The starting design was a nanobody (VHH) against AlpA, a DNA-binding transcriptional regulator from Micromonosporaceae, and it met the target with all three CDR loops. The structures and outcomes described here are plausible predictions from a structural model and have not been tested by experiment.

Target sequence: MAELPPPDELVGAQEIGKLLGTAKGRTKQLMASRTFPEPYVRLAGGGVWLKSEVMAWAAKHRRPRPGSDEDDQA

Starting design: QVKLQESGGGLVQPGESLTLSCAVSVRLANAVWMGWYRQAPGKQREMVASILIDGRTGYLDSVKGRFTVSRDNTKNTVKLQMNSLKPEDTAIYYCNAYVLSGGSITEYWGQGTQVTVSS

Predicted complex (target, then binder):
């Protein structure tokens, strides 16, 4: 029997920005990458992804940098 | 603001059935995950049943085969059919939803409905 994703496994674009440590604009750029995972579902209000797939993508395609992020504060 | 309202609780005898309903104030097409939790006195709240937007369902082992969760997007309701009720099923039952809005997923809870199965 396949296990269902728990609710915290489901992430939208804003949660993806927090997971990647990036501001909204940079998050959109990264999500537009041709290697970024396909959403679990696409709704009228946006896509929903699996957190584990986003994190696996980040591990392959982003260099870890302690303390770095892209802050959207002016 | 999203509101969840449960109904259908009550007092029943062992072996009887109840159907709980959860009315949702937004379109269910944006509720990516919905579930029913229960909490008995002195115990932690536990997930009883879940249903994803794609229709897949999950159940607590002790209710498998007795409880069925379903969603009706046209009526904006989620239901929990509870068959073969046991005194151990006595609890407050809560509807829970994760709703996508503005690129963010937010959790909402209902107020709860009491289910009492006499011993």
């Amino acid at each position: 029997m396949a296990e269902l994703p728990p609710p915290d496994e489901l992430v939208g674009a804003q949660e993806i920005g927090k997971l990647l440590g990036t501001a909204k604009g940079r998050t959109k750029q990264l999500m537009a990458s041709r290697t970024f995972p396909e959403p679990y579902v696409r709704l009228a209000g946006g896509g929903v992804w699996l957190k584990s797939e986003v994190m696996a993508w980040a591990a392959k395609h982003r260099r870890p940098r302690p303390g770095s992020d892209e802050d959207d504060q002016a | 603001q999203v509101k969840l309202q449960e109904s259908g609780g009550g007092l029943v005898q062992p072996g009887e059935s109840l159907t709980l309903s959860c009315a949702v104030s937004v379109r269910l097409a944006n509720a990516v995950w919905m579930g029913w939790y229960r909490q008995a006195p002195g115990k932690q709240r536990e997930m009883v049943a879940s249903i994803l937007i794609d229709g897949r369902t999950g159940y607590l082992d002790s209710v498998k085969g007795r409880f069925t969760v379903s969603r009706d997007n046209t009526k904006n309701t989620v239901k929990l059919q509870m068959n073969s009720l046991k005194p151990e099923d006595t609890a407050i039952y809560y509807c829970n939803a994760y709703v996508l809005s503005g690129g963010s997923i937010t959790e909402y809870w209902g107020q709860g409905t009491q289910v009492t199965v006499s011993s």

Residues are numbered sequentially along each chain, without an antibody scheme. In CDR1, Val32 and Trp33 covered target Leu10, with Trp33 also reaching Pro7. In CDR2, Leu52 and Arg56 lay against target Leu4, Ile53 met Val41, and Asp54 hydrogen-bonded to Tyr40. In CDR3, Tyr98 rested on target Pro7, Leu100 on Leu43, Gly45 and Gly46, and Ile105 on Leu10, Val11 and Val48. Binder residues 102 to 105 hydrogen-bonded to the helix bearing target Ala13, Gln14 and Glu15. Each mutant was made from, and compared with, the reference: the best design so far.

R56L/S104H left predicted binding about the same. Leu56 lay against target Leu4 as arginine had, and His104 kept the serine's contact with target Gln14 and hydrogen bond to Glu15. The starting design remained the reference.

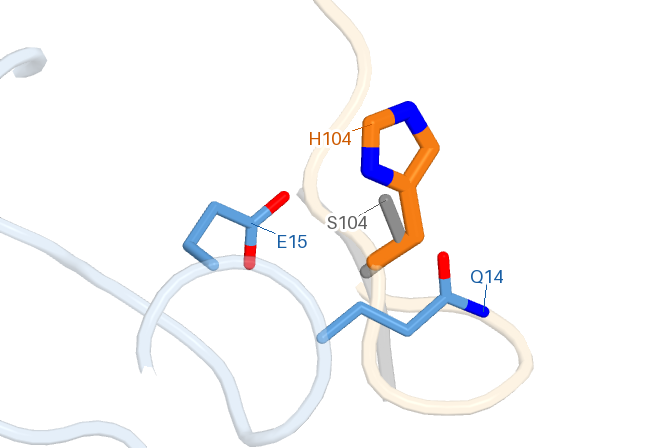
S104H beside target Gln14 and Glu15, with the old side chain gray, the new one orange and target residues blue. Dashes in these pictures mark polar contacts in a single prediction; the text goes by what most predictions agree on, which may be fewer bonds.

With Y98V/G103Y/I105Y, predicted binding was much weaker. The model could not place this mutant reliably, leaving no contacts to interpret. Tyrosine may have crowded the space that Ile105 occupied, but the changes cannot be separated.

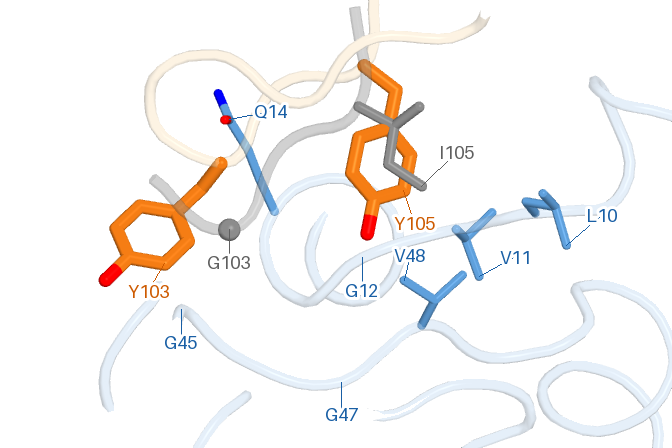
I105Y and G103Y near target Leu10, Val11, Gln14 and Val48.

L100I/I105N gave a large predicted loss. Ile100 left target Leu43, Gly45 and Gly46 for Val11 and Val48. Asn105 hydrogen-bonded to the backbone of target Leu10 but gave up the isoleucine's nonpolar contacts and its backbone bond to Glu15. A polar amide was probably a poor cover for this hydrophobic patch.

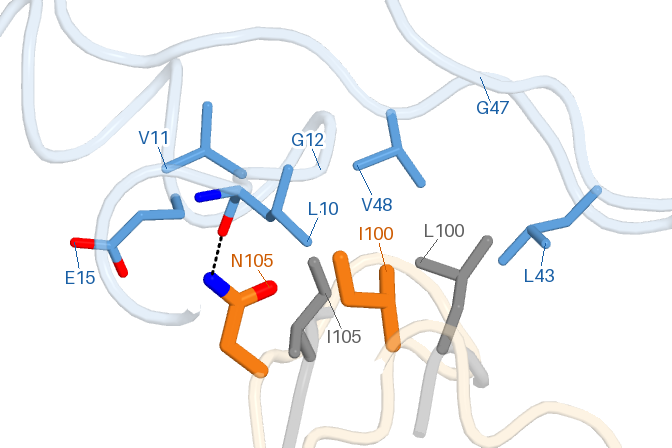
L100I and I105N near target Leu10, Val11, Leu43 and Val48.

N30I/G58M was expected to hurt. Ile30 in CDR1 only grazed target Leu43, like the asparagine before it. Met58 in CDR2 reached target Glu3 and Leu4, where glycine had hardly made contact, but Asp54 lost its hydrogen bond to target Tyr40. Other mutants tolerated that loss, so the contacts offer no clear explanation.

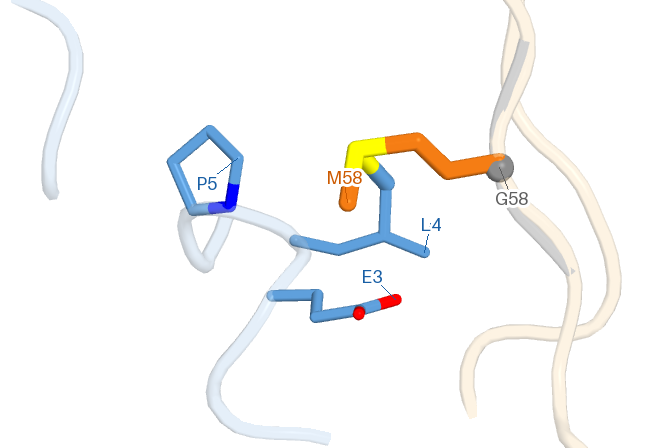
G58M with target Glu3, Leu4 and Pro5, the old binder laid onto the new pose.

Predicted binding was weaker for R56H/Y98F/G103S. His56 and Phe98 preserved the contacts with target Leu4 and Pro7, respectively. Ser103 kept the backbone bonds to target Ala13 and Gln14 and leaned on Ala13, but neighboring Gly102 lost its backbone bond to Gln14, suggesting a small shift in the loop.

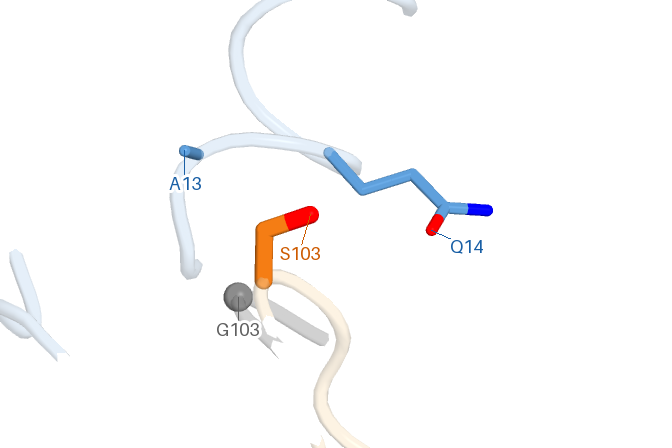
G103S beside target Ala13 and Gln14.

I53W/G102Y made no appreciable predicted difference. Trp53 extended the isoleucine's contact from target Val41 to Leu43, while Asp54 lost its bond to target Tyr40. Tyr102 retained the bond to target Gln14, which uses the binder's backbone and so needs no particular side chain. The reference stayed as it was.

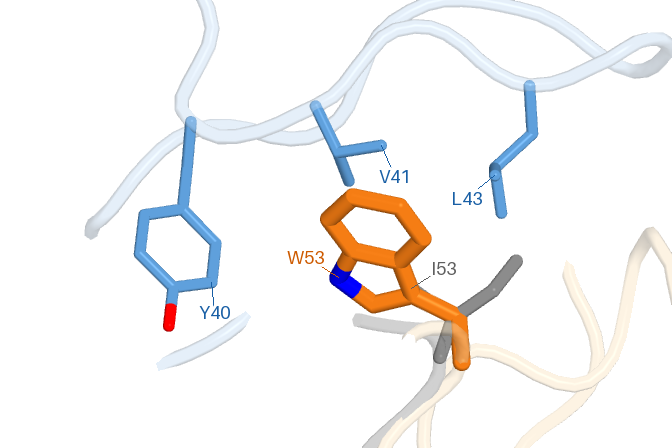
I53W with target Tyr40, Val41 and Leu43.

R56H/G103I brought a predicted loss. His56 again took over the arginine's contact with target Leu4. Ile103 added side-chain contact with target Ala13 and Gln14 to the existing backbone bonds, and once more Gly102 let go of Gln14.

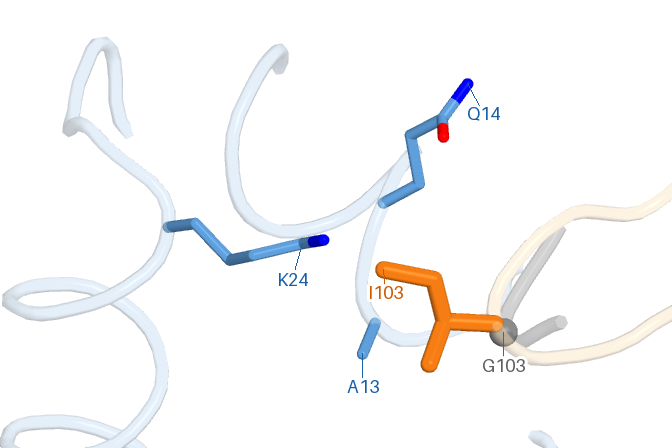
G103I near target Ala13, Gln14 and Lys24.

For G58Y/G103D, predicted binding was weaker. Tyr58 made fuller contact with target Leu4 than glycine had, and Asp103 settled against target Ala13 and Gln14. The backbone bond from Gly102 to target Gln14 disappeared here too.

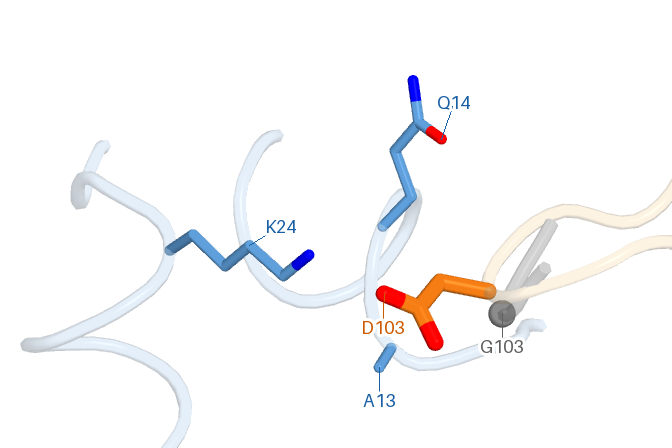
G103D near target Ala13, Gln14 and Lys24.

R56V/G103D was expected to hurt. Val56 stayed on target Leu4, and Asp103 added a salt bridge with target Lys24. That charge pair apparently did not make up for the hydrogen bonds lost between Gly102 and target Gln14 and between Asp54 and target Tyr40.

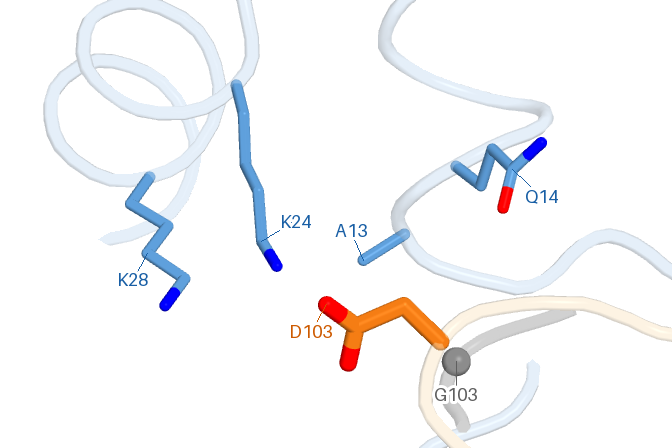
G103D with target Ala13, Gln14, Lys24 and Lys28.

Y98W/I105V gave a predicted gain. The larger ring of Trp98 reached target Asp8 as well as Pro7. Val105, a carbon shorter than isoleucine but still branched and nonpolar, held target Leu10, Val11 and Val48 and kept the backbone bond to Glu15. Either change could have been responsible, and both passed into the new reference.

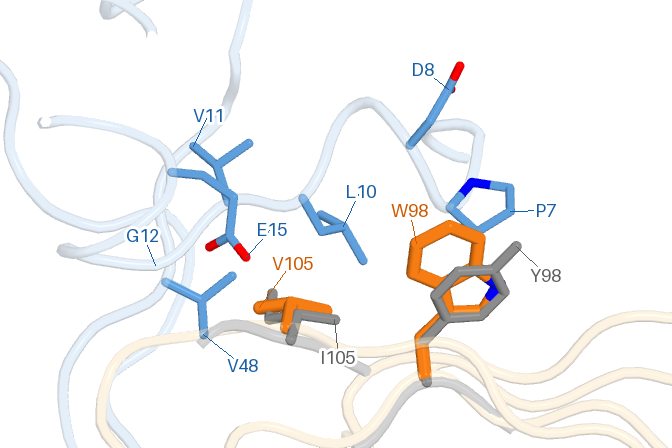
I105V and Y98W with target Pro7, Asp8, Leu10, Val11 and Val48.

With L100F/G103D, predicted binding was stronger. Phe100 covered the same target residues as leucine did in the reference: Leu43, Gly45, Gly46 and Val48. Glycines leave their backbone exposed, which may suit a flat ring. Asp103 kept the backbone bonds and added contact with target Ala13, and this time Gly102 held on to target Gln14. This mutant became the reference.

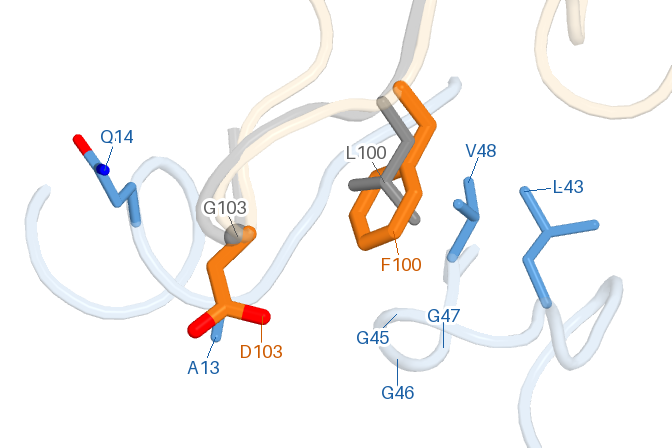
L100F and G103D with target Ala13, Gln14, Leu43, Gly45, Gly46 and Val48.

W33Y/L52F/F100W produced a large predicted loss. Tyr33 retained target Pro7 but no longer reached Leu10, which Phe52 now touched. Trp100 lost target Gly45, and Gly102 lost its bond to target Gln14. Resizing several side chains together may have spoiled the fit.

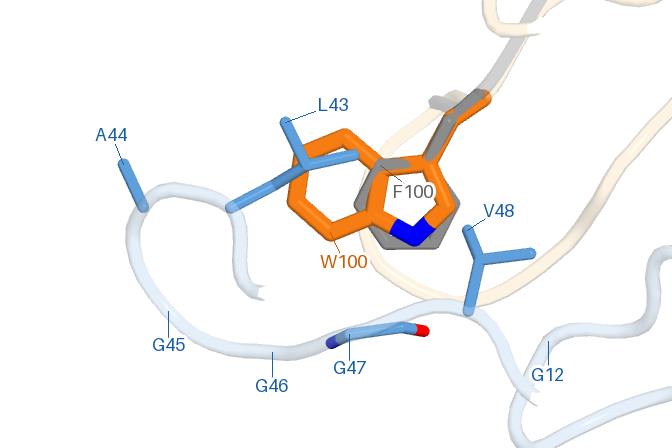
F100W beside target Leu43, Gly45, Gly46 and Val48.

Predicted binding was much weaker with N30W/V105R. Trp30 found no lasting contact in place of the asparagine's marginal one. Arg105 formed a salt bridge with target Glu15 and hydrogen bonds to the backbone of Asp8 and Leu10, but abandoned the valine's nonpolar contacts. As with asparagine there, polar bonds seemed a poor trade for covering the hydrophobic patch.

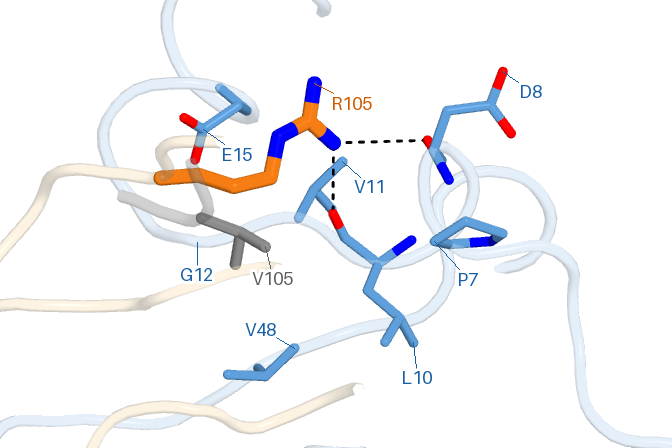
V105R with target Asp8, Leu10, Val11, Glu15 and Val48.

G58D/F100P was expected to hurt badly. Asp58 moved against target Leu4, putting a charge beside a nonpolar side chain. Pro100 lost the phenylalanine's contact with target Gly46, while Trp98 left target Asp8 and Gly102 lost its bond to Gln14. Proline's restricted backbone may have distorted CDR3.

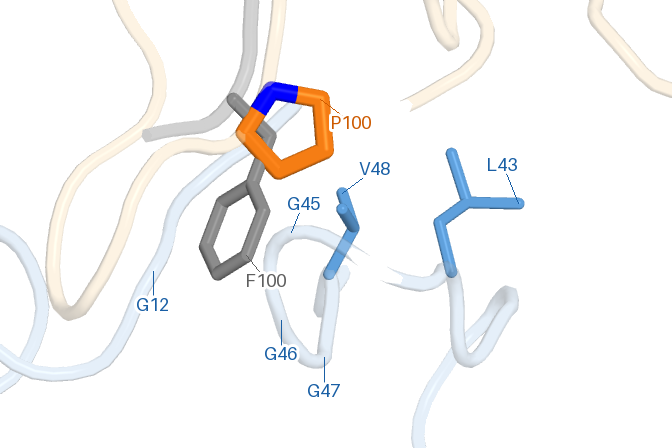
F100P beside target Leu43, Gly45, Gly46 and Val48.

A large predicted loss followed W33R/I53P. Arg33 stayed on target Pro7 and hydrogen-bonded to the backbone of Pro5, but left Leu10. Pro53 kept neither of the isoleucine's partners in the reference, target Tyr40 and Val41. Both changes removed nonpolar contact, a likely cause.

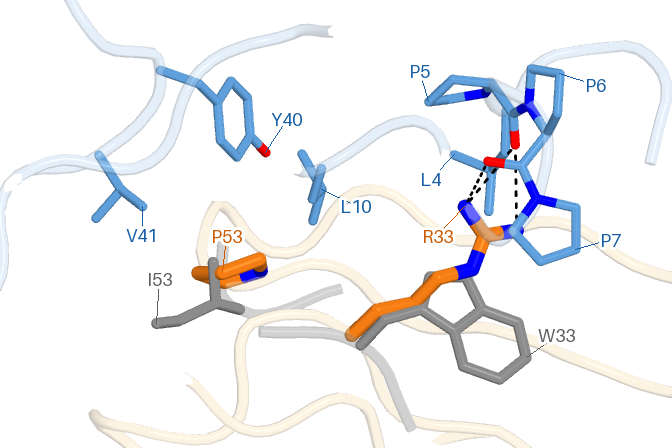
W33R and I53P near target Pro5, Pro7, Leu10, Tyr40 and Val41.

For D54S/F100H/S104F, predicted binding was far weaker. Ser54 only brushed target Tyr40, losing the aspartate's hydrogen bond, and the smaller, more polar ring of His100 missed target Gly45. Phe104 lay against target Gln14 and Glu15 but could not supply the side-chain hydrogen bond that serine and histidine had made.

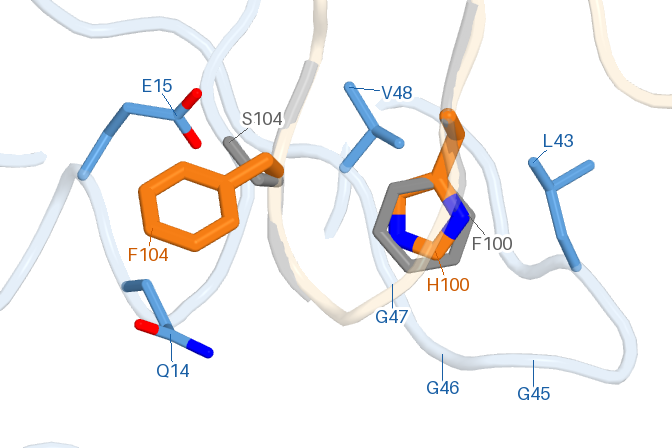
F100H and S104F with target Gln14, Glu15, Leu43, Gly45 and Val48.

V32Y/F100S resulted in a predicted loss. Ser100 withdrew from nearly all the surface phenylalanine had covered. Tyr32 spread from target Leu10 onto Leu43 and Val48, perhaps partly compensating. Asp103 paired with target Lys24, again without an overall benefit.

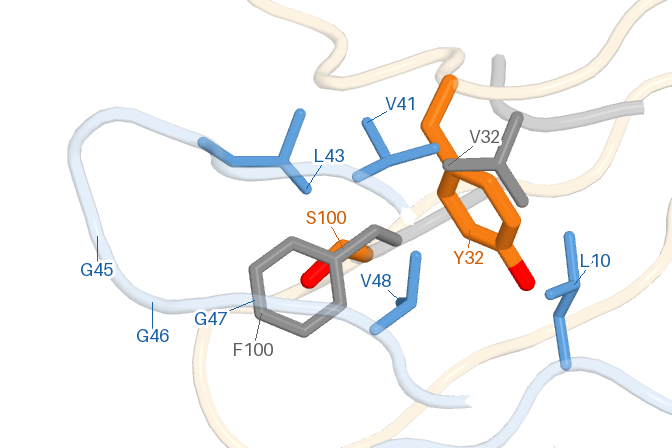
F100S and V32Y with target Leu10, Leu43, Gly45, Gly46 and Val48.

I53V/W98Y/G102D was expected to help. Val53 traded target Tyr40 and Val41 for Leu43. Tyr98, the original residue, now reached both target Pro7 and Asp8, as tryptophan had, and Asp102 preserved the backbone bond to target Gln14. Framework Met47 gained contact with target Pro7 and Arg56 with Tyr40, while Asp54 lost its hydrogen bond. These exchanges do not single out a cause. All three changes were kept.

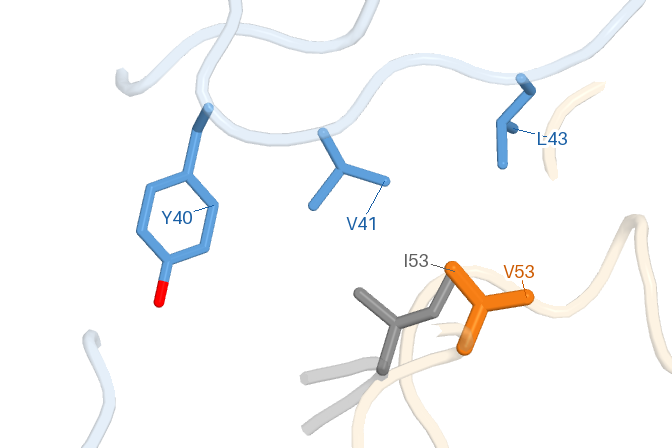
I53V with target Tyr40, Val41 and Leu43.

That mutant was the best overall, with a confidently modelled interface and much stronger predicted binding than the start. It differed from the starting design by I53V/L100F/G102D/G103D/I105V.

Final design: QVKLQESGGGLVQPGESLTLSCAVSVRLANAVWMGWYRQAPGKQREMVASILVDGRTGYLDSVKGRFTVSRDNTKNTVKLQMNSLKPEDTAIYYCNAYVFSDDSVTEYWGQGTQVTVSS

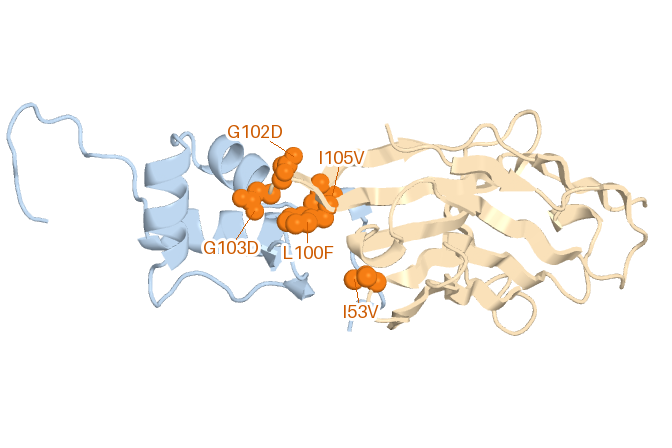
The final complex, target pale blue and binder pale orange, with side chains that differ from the start as orange spheres.

The predictions favored nonpolar cover for the target's hydrophobic surface, though no change was tested alone. They favored valine or isoleucine at binder position 105 against target Leu10, Val11 and Val48, and phenylalanine at 100 across target Leu43, Gly45 and Gly46. Around target Pro7, the best designs had tryptophan at 33 and tyrosine or tryptophan at 98. Along the target helix, they kept backbone hydrogen bonds from binder positions 102, 103 and 105, plus a hydrogen-bonding side chain at 104 for target Glu15. Aspartate at 103 featured in a gain only when position 102 kept its bond to target Gln14.

The predictions argued against polar or bulky residues at binder position 105, against tryptophan, histidine, proline or serine replacing Phe100, and against replacing Trp33. Extra bulk at 30 or 58 brought no predicted benefit, and neither did salt bridges that came at the expense of nonpolar contact or backbone hydrogen bonds.